Antibody side chains against a HicB family antitoxin

An asparagine sits among the glutamates of an acidic helix on the target, a bacterial type II toxin-antitoxin system HicB family antitoxin. The site also takes in neighboring strands and a loop. Every structure and binding outcome here is computed, not measured.

Target sequence: MKREFMVYIQWDAESKMFIGTVPALPAAHSYAPTIELLRENIKEAIELVLEDHGESYEDMPTFISLESISIAG

Starting antibody Fv: VH: EVQLQQSGAELVRAGSSVKMSCKASGYSFTRSRMNWVKQRPGQGLEWIGYIRPSLGEAKYNEKFKGKTTLTVDKSSSTAYMQLRSLTSEDSAVYFCARIPIGTGPMALDYWGQGTTLTVSS VL: DISMTQGTSSLSARLGDRVTISCRASQDVYGALNWYQQKPDGTVSLLIYYASNLHSGVPSRFSGSGSGTDYSLTISTLEQEDIATYFCQQIQGYPWTFGGGTKLEIK

Backbone model:
């Protein structure tokens, strides 16, 4: 079972919330008004998903990179 | 339906210890933090701490760290709070209240009915 | 510790009135603030989480607002069942702390 998970964090200016998603565990997501609170929430969300699904995540794809790709505008 | 059923009122002598309980039903006990909150008569609320039932790990308000011990029994879905070296300042209503883990907010979304503790000298 | 002040400890209003209860933090809490209702029989329930989000099942006449250090709970049209004490709570920093409460009465 993996011990590290990449978390994608976005700020939504309209709701004034940080939104966290976990690409390797799509069911793990949360929101909070601060990054510190979001990290706490997301850690617990990840733990729940792993408890629910156990060994189904043993062969997950390996993270390589997150990249910006430009499109002509 | 989520329910938190707390143990009955206690009358205890100063200097002794007491252990009160909070039995959870209607949700997965290990999928929450169980919090404890103190309310003295006619006064506000004080957060004591929480315990995560799945891990057995507790976090305490420093003010209560030497006074309290939080434990759980996963098989009975029951959280416990022990108060030691009781004084009259420990006379209060004590609530258990949960915070759901995961997609829910960091908020005490369900509360028990409270346990009244009276400490006599 | 972050201290929470509810400047009004008791408030009387008439049925149908718009009522606002205030809560001030000793430092910014960035919307990490919850509101709770304690009925006269002692039962406590969550009303608002993260400053402005209505908890499931809470009537729409309740709303929350504010930012930084200053937050408010508003009841747009006061009803008999709203007789209670209202507490704010910050969750920005440990230990979590509550305001002193505002007791709401209907005159």

Numbering runs sequentially along each chain, not by an antibody scheme. At the start, heavy Arg31, Arg33 and Arg52 form salt bridges along the target helix, while heavy Ile101 and Met106 lie against it. Light Tyr50 covers the target's strands and loop, and light Tyr94 hydrogen-bonds to target Glu40. The starting Fv is the first running best.

With heavy Gly102Arg, heavy Thr103Leu and light Gly31Met, the binder is predicted to bind less tightly. The old residues only skim the target, with heavy Gly102 in CDR-H3 near target Asn41 and Glu44. The larger replacements may lack room, but the model cannot place this design reliably.

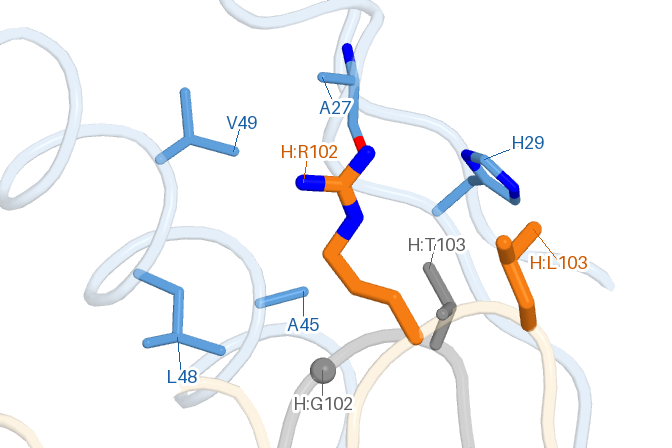
Heavy Gly102Arg and Thr103Leu, old side chains gray and new ones orange, with target residues including His29, Ala45 and Leu48 in blue. Throughout, dashed lines are the polar contacts of just the one model drawn; the text counts only contacts that most of the models share.

Predicted affinity following heavy Pro100Glu and light His55Ala turns out higher. Neither position, in CDR-H3 and CDR-L2 respectively, holds a steady target contact before or after, so contacts do not explain the gain. Both swaps carry forward.

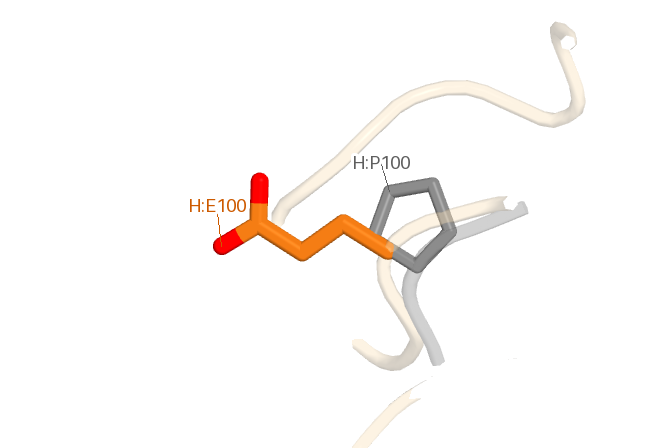
Heavy Pro100Glu, with no target residue near enough to draw.

With heavy Gly102Val and light Tyr50Leu in place, the modelled binder underperforms the running best. The heavy Gly102 backbone hydrogen-bonds to target Ser30. Light Tyr50, in CDR-L2, spreads over target Met17, Tyr31, Ala32, Pro33 and Leu37 and hydrogen-bonds to Asn41. Leucine lacks both ring and hydroxyl, but the new pose is uncertain and either swap could be responsible.

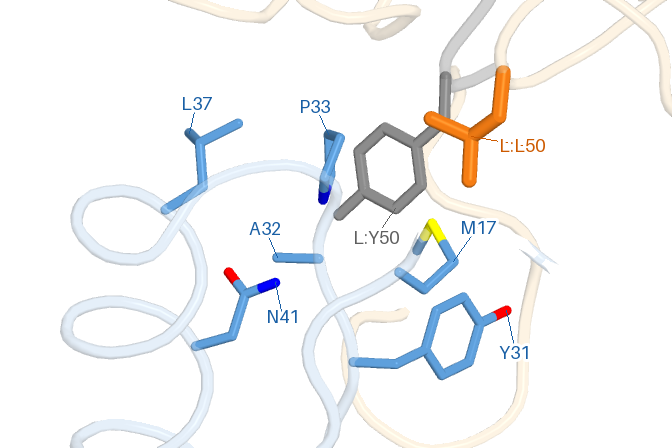
Light Tyr50Leu beside target Met17, Tyr31, Pro33, Leu37 and Asn41.

The complex bearing heavy Leu55Lys, Ile101Val and Pro105Asn is predicted to be tighter than the running best. In CDR-H2, lysine turns a glancing contact with target Glu47 into a salt bridge, suiting the acidic helix. Heavy Asn105 hydrogen-bonds to target Tyr31, and heavy Val101 still rests on target Glu44 and Leu48. The heavy Gly104 backbone gains a hydrogen bond to target Asn41, though heavy Met106 and light Tyr50 lose some packing. All three swaps carry forward.

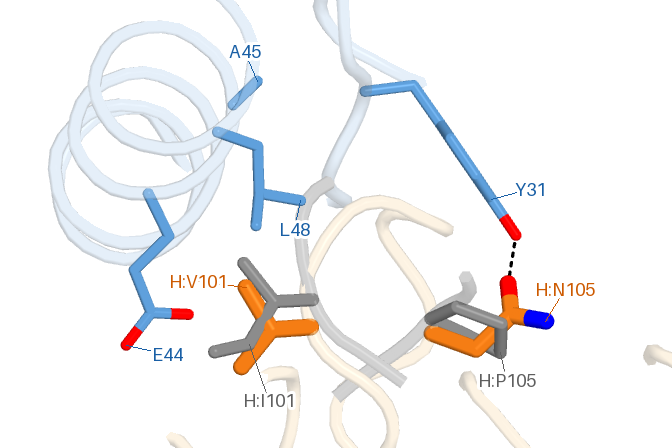
Heavy Ile101Val and Pro105Asn with target Tyr31, Glu44, Ala45 and Leu48.

Against the running best, the heavy Gly104Ile design ranks far lower for predicted binding. Glycine brings the CDR-H3 backbone close enough to bond with target Asn41. A side chain plausibly obstructs that approach or alters the loop's shape, although no dependable pose emerges to show which.

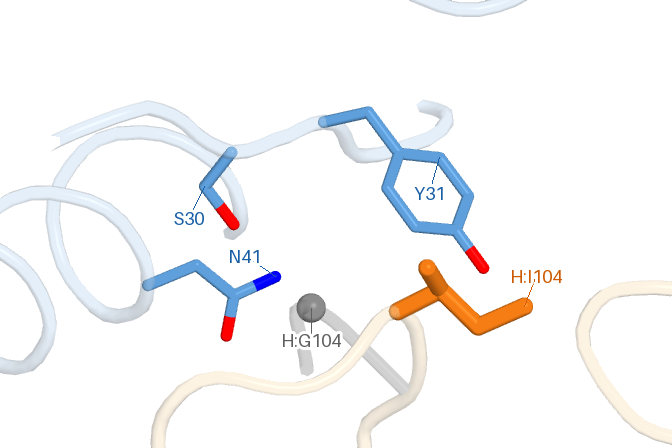
Heavy Gly104Ile laid onto the earlier design's pose, near target Ser30, Tyr31 and Asn41.

With heavy Val101Ile and light Tyr30Gly, the binder appears in the model to bind more tightly. The restored isoleucine meets target Glu44 and Leu48, as valine does. In CDR-L1, glycine gives up tyrosine's packing against target Thr34, and light Gln92 now hydrogen-bonds to that threonine, perhaps using the freed space. Heavy Met106 and light Tyr50 recover their packing, while heavy Arg52 loses a salt bridge to target Glu44. Both swaps stay.

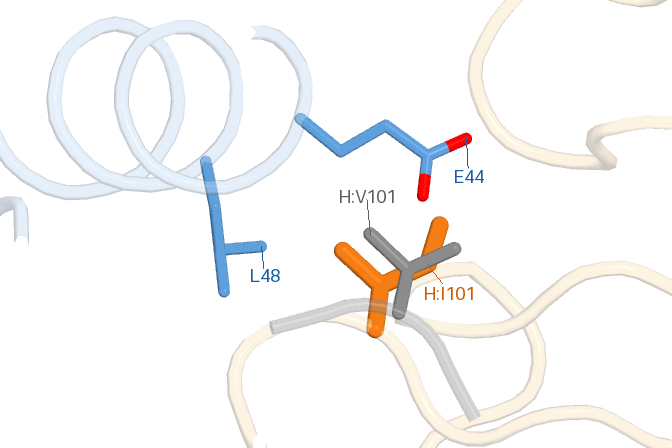
Heavy Val101Ile against target Glu44 and Leu48.

Computed affinity following heavy Asn105Lys comes out higher. Lysine gives up the hydrogen bond to target Tyr31 and only brushes it, while heavy Arg52 regains its bridge to target Glu44. Added positive charge may suit this acidic surface, though the lysine forms no salt bridge itself. This design becomes the running best.

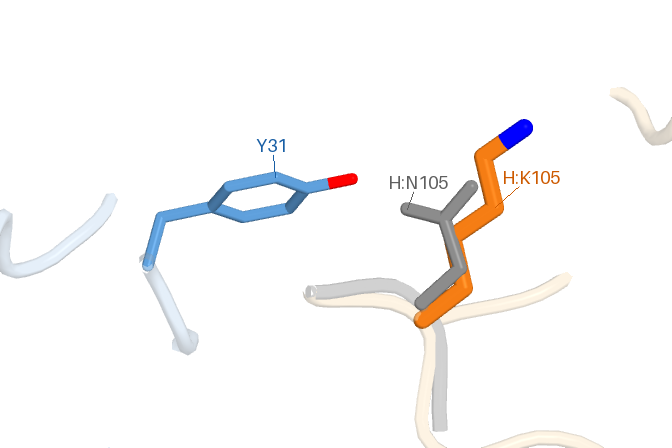
Heavy Asn105Lys next to target Tyr31.

With heavy Ile101Val, light Gly30Tyr and light Gln92Leu in place, the binder is expected to fall far short of the running best. Valine keeps the same helix contacts, and tyrosine again leans on target Thr34. In CDR-L3, however, leucine cannot reproduce glutamine's hydrogen bonds to target Thr34 and Glu36. That loss is a plausible cause, though it is not tested alone.

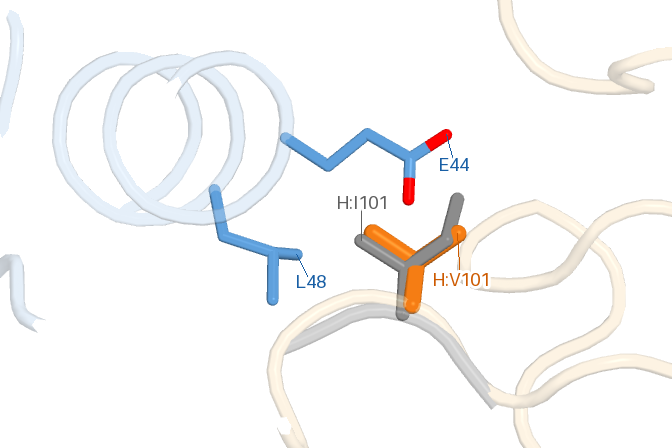
Heavy Ile101Val beside target Glu44 and Leu48.

The modelled complex bearing heavy Ile101Val, Lys105His and Met106Tyr is much looser than the running best. Valine and histidine keep their predecessors' contacts. Tyrosine retains methionine's packing against target Leu37 and Glu40, reaches Asn41 and hydrogen-bonds to Glu44, but the bond from heavy Gly104 to target Asn41 disappears. The rigid ring may displace the loop, and histidine also carries less charge than lysine.

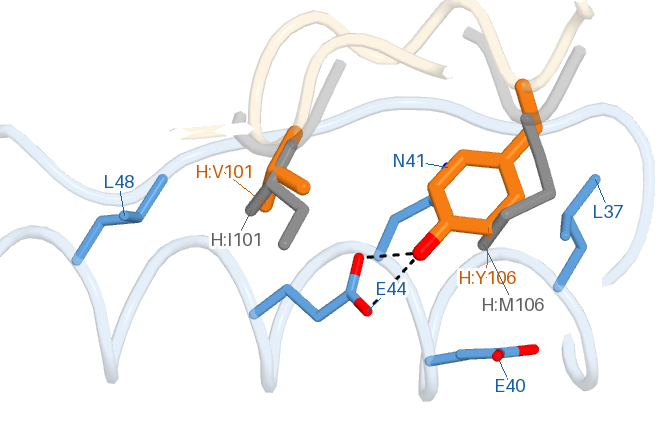
Heavy Met106Tyr and Ile101Val with target Leu37, Glu40, Asn41, Glu44 and Leu48.

Compared with the running best, light Tyr94Phe ranks lower for predicted binding. Removing just the hydroxyl from this CDR-L3 residue costs both the hydrogen bond and the packing with target Glu40, and heavy Arg52 loses its bridge to target Glu44. The hydroxyl seems to anchor the ring at the carboxylate.

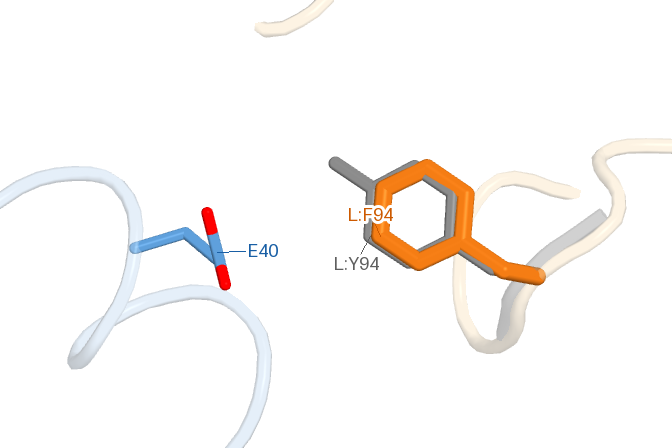
Light Tyr94Phe near target Glu40.

With heavy Arg33Tyr and light Tyr50His, the binder is predicted to bind far less tightly. Tyrosine lacks the charge that lets heavy Arg33, in CDR-H1, bridge target Glu40 and Glu44. Histidine offers less surface and reach than light Tyr50 uses across target Met17, Pro33 and Asn41. The resulting pose is too uncertain to read new contacts from.

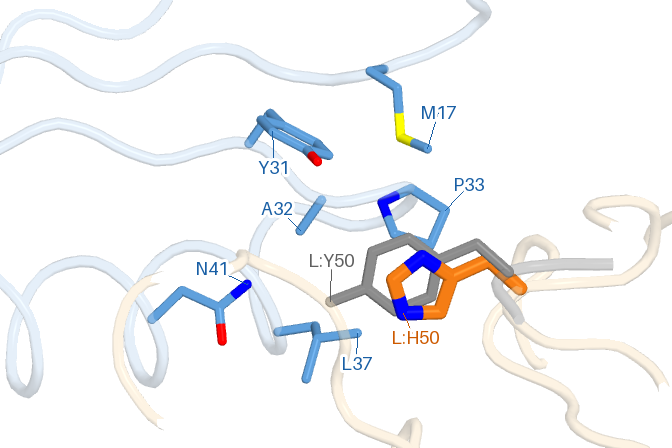
Light Tyr50His facing target Met17, Tyr31, Pro33, Leu37 and Asn41.

Predicted affinity following heavy Gly104Gln and light Tyr49Phe is much lower. Glutamine settles against target Ser30 and Tyr31 and hydrogen-bonds to the His29 backbone, but glycine's bond to target Asn41 is gone. The framework phenylalanine loses a faint contact with target Tyr31. As with isoleucine, the result suggests that heavy position 104 tolerates a large side chain poorly.

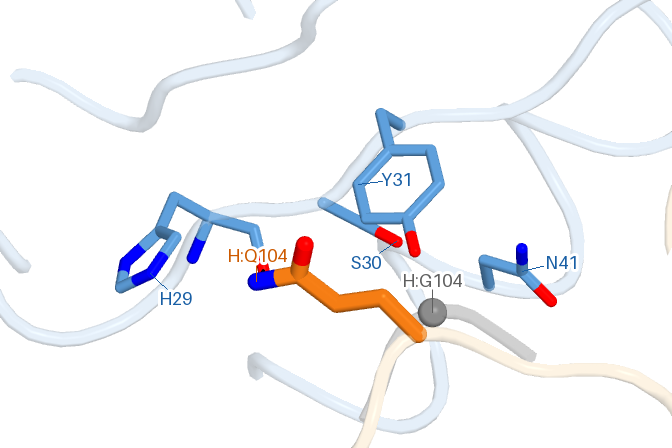
Heavy Gly104Gln among target His29, Ser30, Tyr31 and Asn41.

With heavy Met106Val, light Gly30Ser and light Tyr94Thr in place, the modelled binder trails the running best by a wide margin. Serine changes little, but valine only grazes target Leu37 and Asn41, and threonine leaves target Glu40 altogether. Heavy Arg33 and Arg52 each lose a salt bridge, and light Ile91 slips off target Leu37. The shorter side chains probably leave the helix poorly supported.

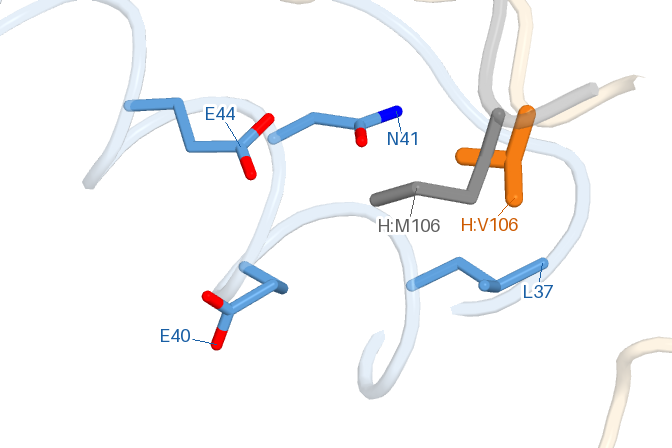
Heavy Met106Val with target Leu37, Glu40, Asn41 and Glu44.

The complex bearing heavy Arg31Thr and Arg33Ala is computed to be far looser than the running best. These CDR-H1 swaps remove salt bridges to target Asp52, Glu40 and Glu44, along with most of the contact with Leu48. New bonds from heavy Arg52 and Ser54 to target Glu51 apparently cannot compensate.

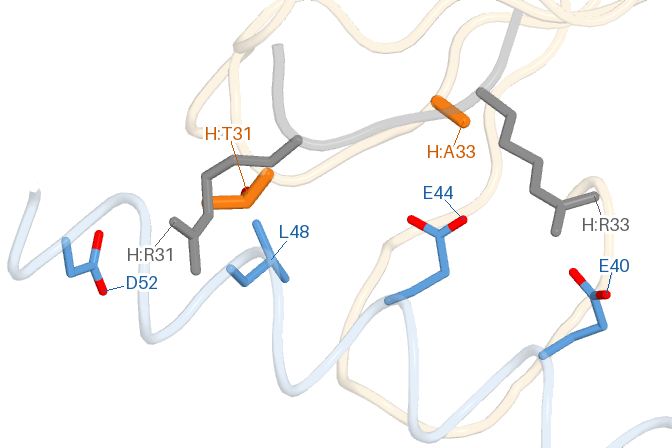
Heavy Arg31Thr and Arg33Ala opposite target Glu40, Glu44, Leu48 and Asp52.

Set against the running best, the design with heavy Gly104Ile, light Tyr50Val and light Tyr94His ranks far lower for predicted binding. The swaps replace hydrogen-bond partners of target Asn41 and Glu40, and the model finds no trustworthy placement. Heavy Gly104Ile is very costly alone in an earlier design, so this says little about the other two.

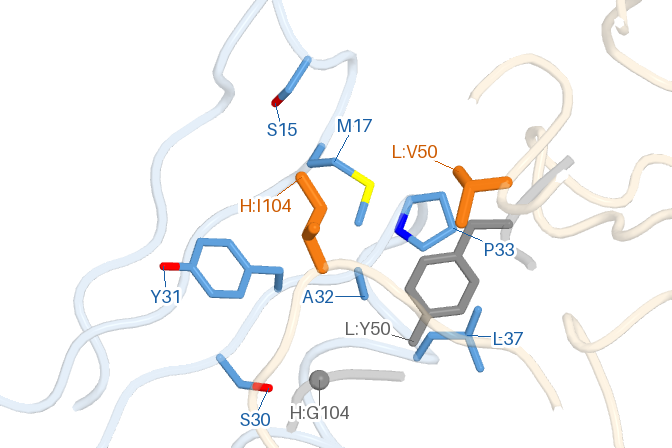
Light Tyr50Val and heavy Gly104Ile near target Met17, Ser30, Tyr31, Pro33 and Leu37.

With heavy Thr30Lys, heavy Thr103Trp and light Gln92Met, the binder appears in the model to bind much less tightly. Lysine and tryptophan make only marginal contact, with target Glu51 and Ser30 respectively. Methionine stays against target Thr34 but drops glutamine's hydrogen bonds, and heavy Gly104 loses its bond to target Asn41. The added bulk seems a poor trade for those polar contacts.

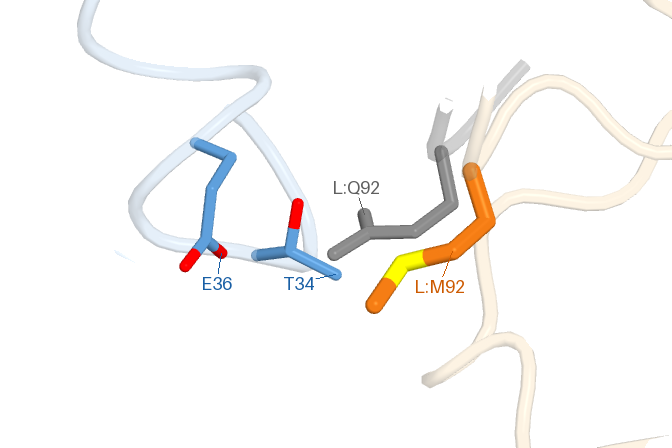
Light Gln92Met beside target Thr34 and Glu36.

Computed affinity following heavy Arg31Tyr, heavy Ile101Val and light Gln92Asp is far lower. Tyrosine still covers target Leu48 but replaces the salt bridge to Asp52 with a hydrogen bond. Valine here loses touch with target Leu48. Aspartate forfeits glutamine's hydrogen bonds, and its charge may be unwelcome near target Glu36.

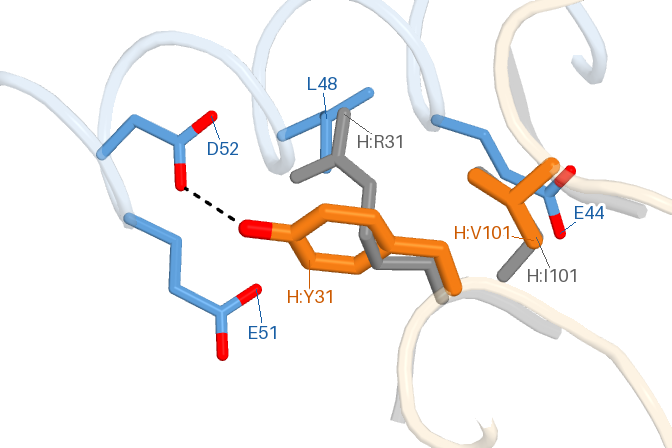
Heavy Arg31Tyr and Ile101Val with target Glu44, Leu48, Glu51 and Asp52.

The best design overall carries heavy Leu55Lys, Pro100Glu and Pro105Lys with light Tyr30Gly and His55Ala. Its predicted binding is far better than the start's, with moderate confidence in the modelled interface.

Final sequences: VH: EVQLQQSGAELVRAGSSVKMSCKASGYSFTRSRMNWVKQRPGQGLEWIGYIRPSKGEAKYNEKFKGKTTLTVDKSSSTAYMQLRSLTSEDSAVYFCARIEIGTGKMALDYWGQGTTLTVSS VL: DISMTQGTSSLSARLGDRVTISCRASQDVGGALNWYQQKPDGTVSLLIYYASNLASGVPSRFSGSGSGTDYSLTISTLEQEDIATYFCQQIQGYPWTFGGGTKLEIK

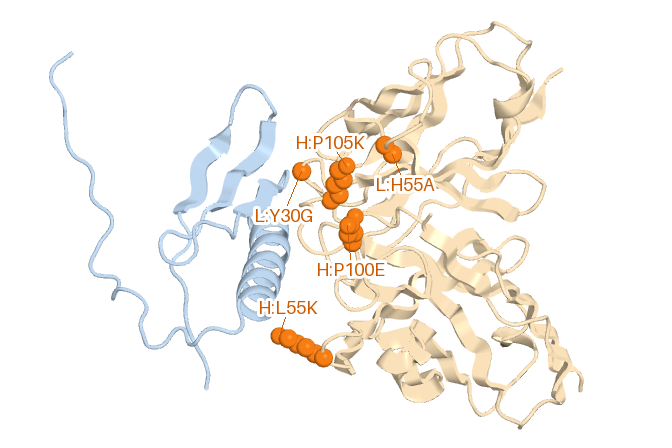
The whole final complex, target pale blue and binder pale orange, with side chains that differ from the start as orange spheres.

The predictions favor long, positive side chains along the target's acidic helix: heavy Arg31 at Asp52, Arg33 at Glu40 and Glu44, Arg52 at Glu44 and Glu47, and Lys55 at Glu47. Lysine also beats asparagine at heavy 105. Target Leu48 and Leu37 are served by hydrophobic heavy Ile101, heavy Met106 and light Ile91, while light Tyr50 supplies a broad ring over the strands and loop and a hydrogen bond to target Asn41.

They also favor glycine at heavy 104 for a backbone bond to target Asn41, tyrosine at light 94 for target Glu40, and glutamine at light 92 for target Thr34 and Glu36, perhaps helped by a small residue at light 30. The clearest things to avoid are bulk at heavy 104 and loss of the light Tyr94 hydroxyl. Removing the CDR-H1 arginines, replacing light Tyr50, light Gln92 or heavy Met106, and enlarging heavy 102 or 103 also look unfavorable, though that evidence comes only from combined swaps.